# Antibody Fv binding to NusG

NusG is a bacterial transcription termination/antitermination protein, here from Pseudomonadota. The site on it combines aromatic and aliphatic side chains from several strands with neighboring loops and one face of a helix.

NusG sequence: MNENVQDNVPDEVPASDAGAPAQDAAPLSVPVSNKRWYVVHVYSGMEKSVMRALTERIERAGMSEQFGQILVPTEEVVEVKNGSKSVTERRFFPGYVLVEMEMTDETWHLVKNTSKVTGFIGGKSNKPTPIPAREIDKIMQQVQEGVEKPRPKVLYEVGEQVRIKEGPFTDFNGNVEEVNYEKSKVRVTVTIFGRATPVELEFGQVEKV

Starting Fv: VH: EVQLVESGGGLIQPGGSLRLSCAASGLTISSNDMHWVRQAPGKGLEWVSVLESGGNTAYADSVKGRFTISRNNSKNTLYLQMNSLRAEDTAIYYCARFTPSGFDSWGQGTLVTVSS VL: DIQMTQSPSSVSASVGDRVTITCRASQGIFLQLAWYQQKPGKAPQLLIYAAFALASGVPPRFSGSGSGTDFTLTITSLQPEDFASYYCQQDVLPDDITFGGGTKVEIK

Computed backbone of the complex, before any changes:
Amino acid sequence: MNENVQDNVPDEVPASDAGAPAQDAAPLSVPVSNKRWYVVHVYSGMEKSVMRALTERIERAGMSEQFGQILVPTEEVVEVKNGSKSVTERRFFPGYVLVEMEMTDETWHLVKNTSKVTGFIGGKSNKPTPIPAREIDKIMQQVQEGVEKPRPKVLYEVGEQVRIKEGPFTDFNGNVEEVNYEKSKVRVTVTIFGRATPVELEFGQVEKV
Amino acid sequence: EVQLVESGGGLIQPGGSLRLSCAASGLTISSNDMHWVRQAPGKGLEWVSVLESGGNTAYADSVKGRFTISRNNSKNTLYLQMNSLRAEDTAIYYCARFTPSGFDSWGQGTLVTVSS
Amino acid sequence: DIQMTQSPSSVSASVGDRVTITCRASQGIFLQLAWYQQKPGKAPQLLIYAAFALASGVPPRFSGSGSGTDFTLTITSLQPEDFASYYCQQDVLPDDITFGGGTKVEIK
């Protein structure tokens, strides 16, 4: 049906926006960027919200050329199950967001004034310390690639209802009483014929209802 | 101006008990993550315990079950109750505040000597 | 529990020397490493946090680098007041804090 092709005013080829000058520029053409990587401290648990808010504020302010990537630091965990390799989980470093940006008074204020941002690491003024240049590749590799250890990809909260999918209580529902993210364990109270029974399970043995 | 002042150290026999105090000014104990860190004579730093602003506590394995961290908010004072003391608990005990910028405020320490 | 291995345990140096101290974590700690200076008879003082950021009032001859498991403290031109012990510290979890064994920087 040609209608779809023609009627979609070819979504204007989204201008290559991210890293645009660098995408095509050979790495050997003056690779010096005005941008450096900075560590931004945010309220714990707000990292992805801040990443989204920064992205929106940057676009609205017309500053897209002065910013690069915005990353929440994680560590990928590569899991092999039944001969199939998958990236199931990343380690989470609470309170940090990495921002690639040109540092100016305007960009500093944009970031600093974003909701749930407490400030830049390494600065009490508009001259924060960027991540050292020689560490950037190593840090990005660590943040974007996995480490060997599996970690659960699902977060549980106390009071949440879960269903047990393995073990003697398979298909029972229970309420989360305690969560240990370090050991990937959860204590769940299961009601069996009106009797509350606490059971300690691994994250892989339960699923959200 | 943050100031942390520890007190209550001294000489005690093994098996004894002692309570350390850390009086704070320039910061509010209940609004900060407060820690005890110790240093045996001639040795390095060893983390002992935390009382988080939200009230949660944690302890190093070497002191679990014997030491209790607490605070009195009206006196703006942190405490470390040490029971069943052992010779290896001999150290200077520091009170310190932890922030995202690390341990940015330390007291001068109080010496605890556990010896027969 | 994250083990922090610091080396060397001591170093003899002269005023003006460049001194490097290393710290290795038993598992990845990203950038969550701090350095402390402790002079004899005194409490530790924060020197560097987040592996690379200087604490307030710290002279620029001090620098930190590294990420993940391997970290370095560098003093580029040693001054008389820099003869002290230095400790690294990780804080990936707020209730699981460990220090390195320390490095004593002594006058040659």

All structures and binding effects here are computed, and none of these binders has been made or assayed. Numbering runs sequentially along each chain and follows no antibody scheme. Binder residues are marked VH or VL, and unmarked residues belong to NusG. Each mutant is built on the incumbent, the best design so far, initially the starting Fv.

## VL CDR1 and the patch around NusG Tyr96

The first mutant combines VL p.Gln32Trp and VL p.Ala53Glu. VL Gln32 rests against Tyr96, while VL Ala53 grazes Ile121 and Gly122. Predicted association is strongly disfavored relative to the incumbent. No reliable bound arrangement emerges, so new contacts are unknown. The indole may be too bulky, or the glutamate poorly accommodated beside a nonpolar loop.

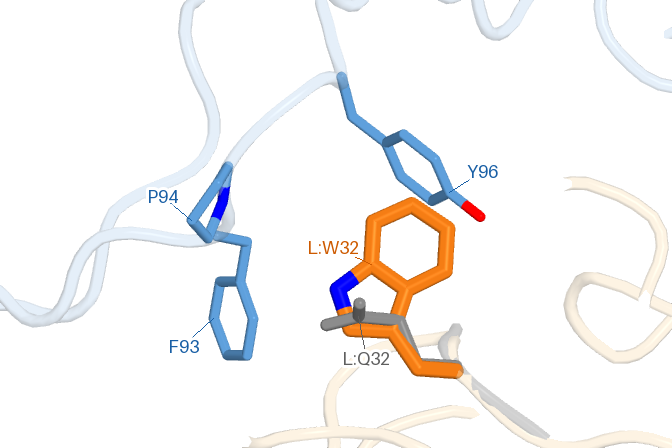
VL p.Gln32Trp is overlaid on the incumbent's pose near Phe93, Pro94 and Tyr96, with the old side chain gray, the new one orange and NusG residues blue. Dashes in these pictures mark polar contacts in a single prediction; the text counts only contacts that most of the models share.

VL p.Phe30Glu comes with VL p.Gln32Asp. VL Phe30 nestles among Pro73, Phe93, Tyr96 and Leu98, sharing Tyr96 with VL Gln32. The pair pushes predicted binding sharply downward. The Fv has no dependable placement, plausibly because burying carboxylates against this hydrophobic patch is costly.

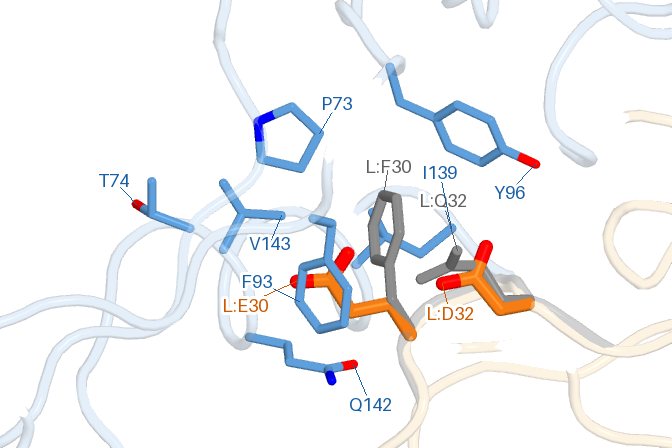
VL p.Phe30Glu and VL p.Gln32Asp are overlaid near Pro73, Phe93 and Tyr96.

## VL CDR1, CDR2 and the adjoining framework

VL p.Ile29Phe accompanies VL p.Tyr49Phe. VL Ile29 only brushes Phe93, whereas framework residue VL Tyr49 lies against Ile121 and Gly122 and hydrogen-bonds to the latter's backbone. The mutant is predicted to bind far less tightly than the incumbent. Its pose is uncertain. Phenylalanine lacks tyrosine's hydrogen-bonding hydroxyl, and a ring at VL position 29 could also distort CDR1.

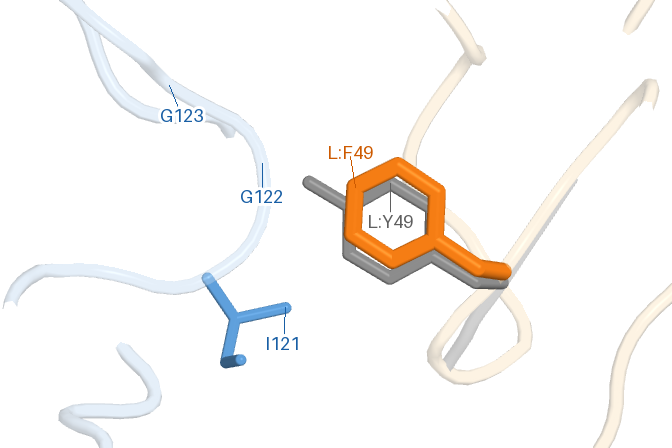
VL p.Tyr49Phe is overlaid near Ile121, Gly122 and Gly123.

VL p.Leu31Pro and VL p.Ala53Tyr replace a leucine touching Ile139 on the helix and an alanine skimming Ile121 and Gly122. Modelled association is heavily disfavored against the incumbent. No convincing complex results. Proline may strain the loop, and tyrosine may need more room than alanine leaves.

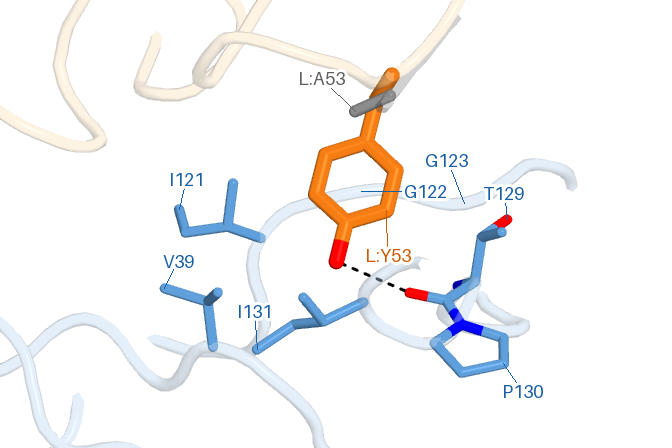
VL p.Ala53Tyr is shown with Ile121, Gly122 and Thr129.

VL p.Ile29Val is paired with VL p.Phe52Ser. VL Ile29 is marginal at Phe93, but VL Phe52 covers Val39 and the loop from Thr129 to Pro132. These substitutions drive computed binding steeply downward. The bound geometry is unresolved, and losing the ring's broad nonpolar surface is a likely contributor.

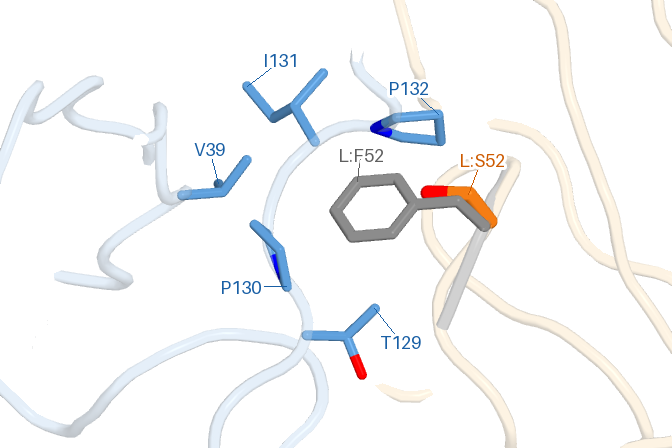
VL p.Phe52Ser is overlaid near Val39 and the Thr129–Pro132 loop.

## The NusG Pro73 patch and its surroundings

VL p.Phe30Val and VL p.Asp96Asn alter the ring lying on Pro73, Phe93, Tyr96 and Leu98, and a CDR3 aspartate with no lasting NusG contact. This mutant is expected to bind much less tightly than the incumbent. It cannot be placed with confidence. Valine is hydrophobic, but perhaps too short to span the patch.

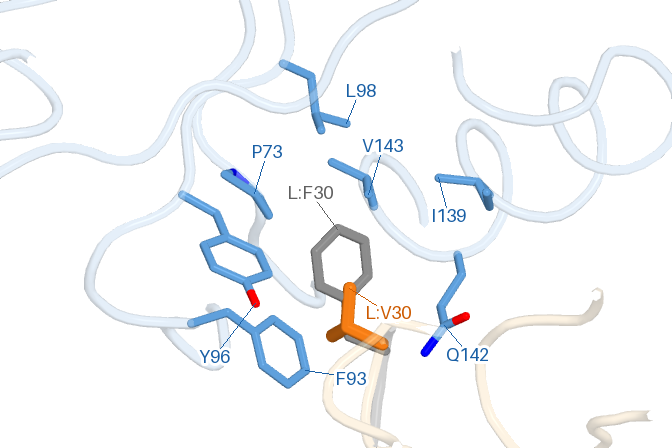
VL p.Phe30Val is overlaid near Pro73, Phe93, Tyr96 and Leu98.

VL p.Phe30Trp and VL p.Phe52Thr change the rings on the Pro73 patch and the Thr129–Pro132 loop, respectively. Predicted association falls far behind the incumbent's. With no trustworthy pose, either substitution could be responsible: tryptophan may crowd its patch, while threonine probably covers too little of the loop.

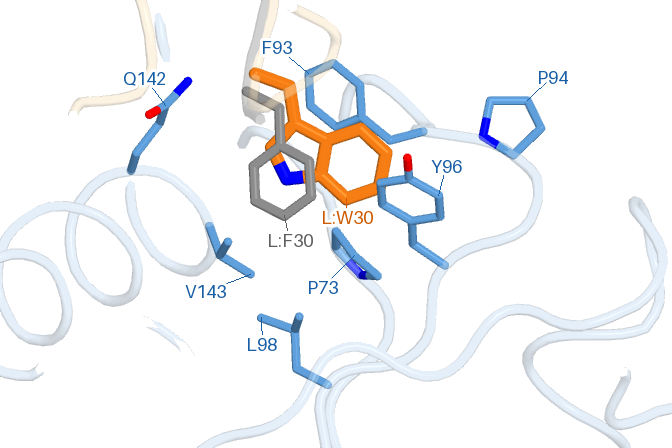
VL p.Phe30Trp is overlaid near Pro73, Phe93, Tyr96 and Leu98.

VL p.Phe30Trp again replaces the ring on the Pro73 patch, now with VL p.Gly28Gln at a glycine that just reaches Gln142. Together they push modelled binding far downward, and the placement is unreliable. Since VL Phe52 is intact here, suspicion of the larger ring grows, although losing glycine's flexibility could also matter.

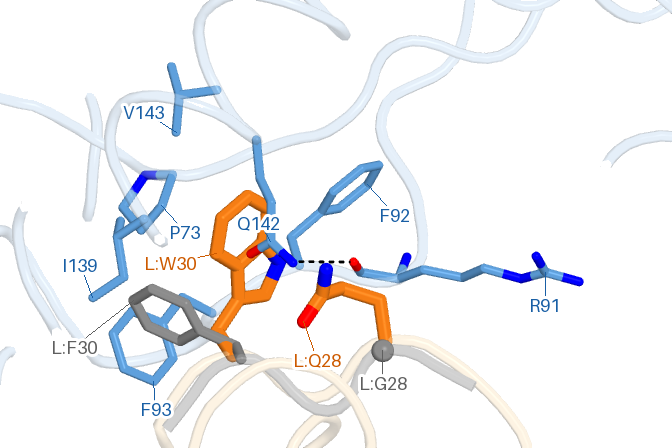
VL p.Phe30Trp and VL p.Gly28Gln are shown with Pro73, Phe93 and Gln142.

VH p.Pro100Ala changes a CDR3 proline resting on His41, and VL p.Leu31Trp changes the leucine against Ile139. The mutant is computed to bind far more weakly than the incumbent. No firm contacts can be assigned. Alanine may loosen the VH loop, or tryptophan may fit poorly against the helix.

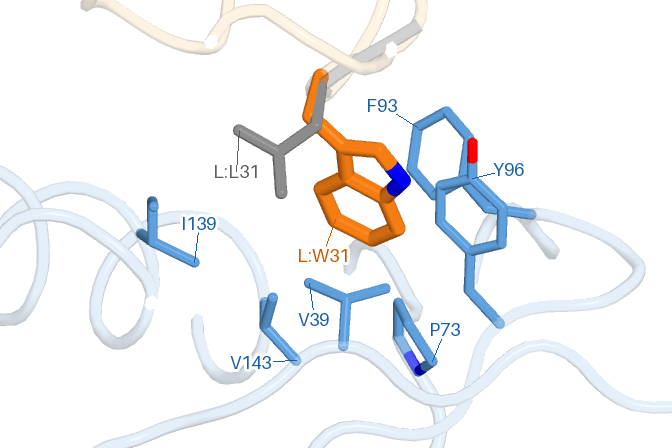
VL p.Leu31Trp is overlaid near Tyr96, Ile139 and Val143.

VL p.Phe30Ser and VL p.Tyr49Asn replace the rings that meet the Pro73 patch and Ile121–Gly122, respectively. For this binder, predicted association is strongly disfavored relative to the incumbent. It finds no well-defined pose, presumably because small polar groups cannot reproduce aromatic packing. The starting Fv remains the incumbent.

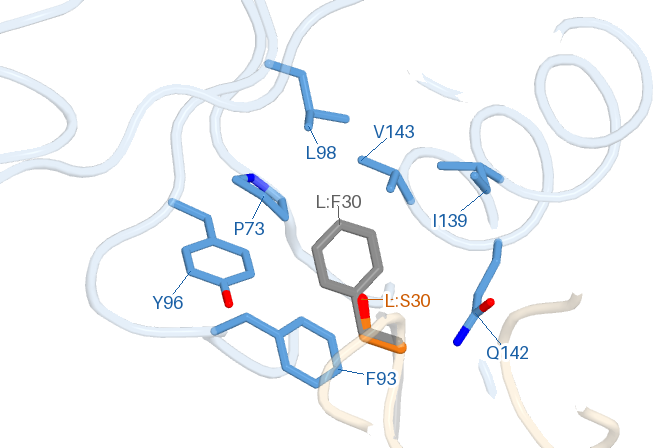
VL p.Phe30Ser is overlaid near Pro73, Phe93, Tyr96 and Leu98.

## The NusG loops at Thr129 and Pro94

VH p.Asn56Ser comes with VL p.Phe52Tyr. VH Asn56 has no persistent NusG contact, while VL Phe52 lies over Val39 and Thr129–Pro132. The pair pushes predicted binding upward, and both substitutions enter the incumbent. VL Tyr52 retains the loop packing and adds a hydrogen bond to the Thr129 backbone, whereas VH Ser56 remains unengaged. Adding a polar bond while keeping the ring is the likeliest explanation, though neither substitution is tested alone.

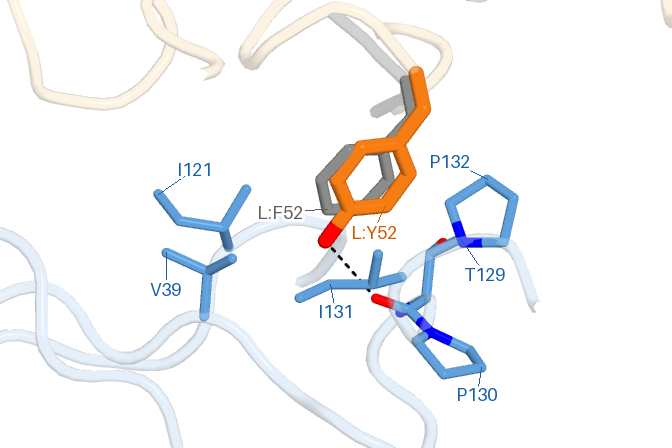
VL p.Phe52Tyr is shown with Val39 and the Thr129–Pro132 loop.

VL p.Gln32His is combined with VL p.Asp95Asn. In the current incumbent, VL Gln32 touches Phe93 and Tyr96 and hydrogen-bonds to the Pro94 backbone, while VL Asp95 has no steady partner on NusG. The mutant is predicted to bind more tightly and becomes the incumbent, carrying both substitutions. VL His32 keeps the Pro94 bond and Tyr96 packing, and VL Asn95 makes no lasting contact. Elsewhere, the VL Gly66 backbone loses its hydrogen bond to Glu135. These contacts do not explain the gain. A compact polar ring may suit Tyr96, or removing a negative charge may help.

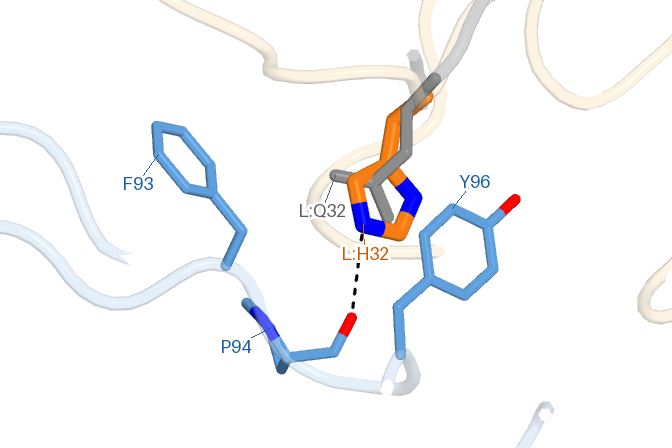
VL p.Gln32His is shown with Phe93, Pro94 and Tyr96.

VL p.Phe30Ile accompanies VL p.Tyr52Lys. VL Phe30 now reaches Ile139 as well as its usual patch, and VL Tyr52 covers Val39 and Thr129–Pro132 while bonding to the Thr129 backbone. Computed association is heavily disfavored relative to the incumbent. No credible pose remains, suggesting that a branched aliphatic group, a flexible cation or both are poor stand-ins for flat rings.

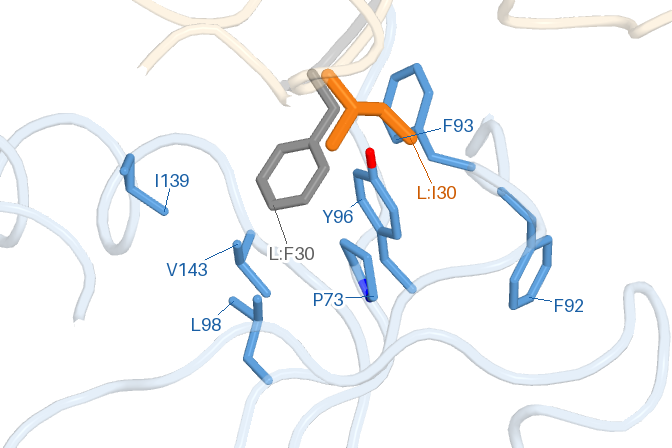
VL p.Phe30Ile is overlaid near Pro73, Phe93, Tyr96 and Ile139.

VL p.Tyr52Ile and VL p.Leu93Thr replace the tyrosine on Val39 and Thr129–Pro132 and a CDR3 leucine that grazes Pro94. They push predicted binding sharply downward, so the incumbent stands. VL Ile52 merely brushes Pro132 and VL Thr93 has no stable contact, although the VL Gly66 bond to Glu135 returns. The lost loop packing and Thr129 bond probably dominate, implying that hydrophobicity alone is insufficient here.

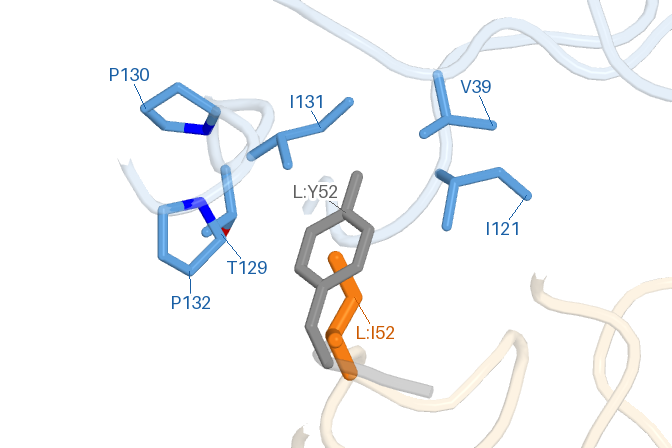
VL p.Tyr52Ile is shown with Val39 and the Thr129–Pro132 loop.

## The whole interface

The best design carries VH p.Asn56Ser, VL p.Gln32His, VL p.Phe52Tyr and VL p.Asp95Asn. Its predicted binding is far better than the starting Fv's, and its interface is modelled with confidence.

Final Fv: VH: EVQLVESGGGLIQPGGSLRLSCAASGLTISSNDMHWVRQAPGKGLEWVSVLESGGSTAYADSVKGRFTISRNNSKNTLYLQMNSLRAEDTAIYYCARFTPSGFDSWGQGTLVTVSS VL: DIQMTQSPSSVSASVGDRVTITCRASQGIFLHLAWYQQKPGKAPQLLIYAAYALASGVPPRFSGSGSGTDFTLTITSLQPEDFASYYCQQDVLPNDITFGGGTKVEIK

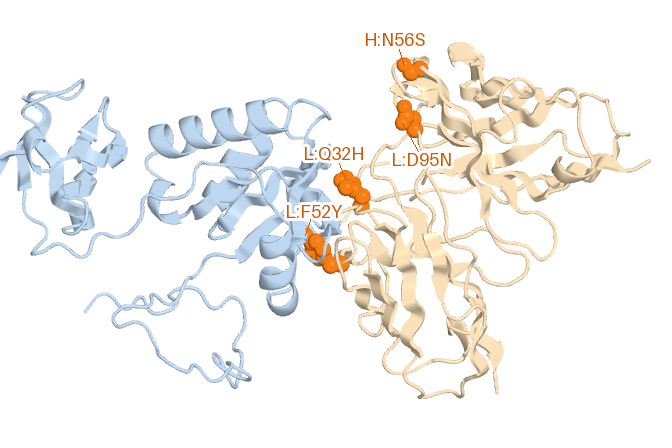
The final complex shows NusG in pale blue and the Fv in pale orange, with side chains that differ from the start as orange spheres.

The predictions favor an interface carried mainly by VL rings: phenylalanine at VL 30 for the hydrophobic Pro73 patch, and histidine at VL 32 with tyrosines at VL 49 and VL 52, which combine packing with hydrogen bonds to the backbones of Pro94, Gly122 and Thr129, respectively. VL Leu31 on Ile139, VH Pro100 on His41 and a hydrogen bond from VL Ser67 to Gln142 complete the footprint.

Because every mutant carries paired substitutions, these preferences are inferences. They argue against shrinking, enlarging or charging VL Phe30, removing the ring at VL 52 or the hydroxyl at VL 49, and placing tryptophan or aspartate at VL 32. Proline or tryptophan at VL 31 and larger residues at VL 53 also warrant caution. Overall, the predictions favor closely fitted rings, with polar groups where they can reach NusG's backbone.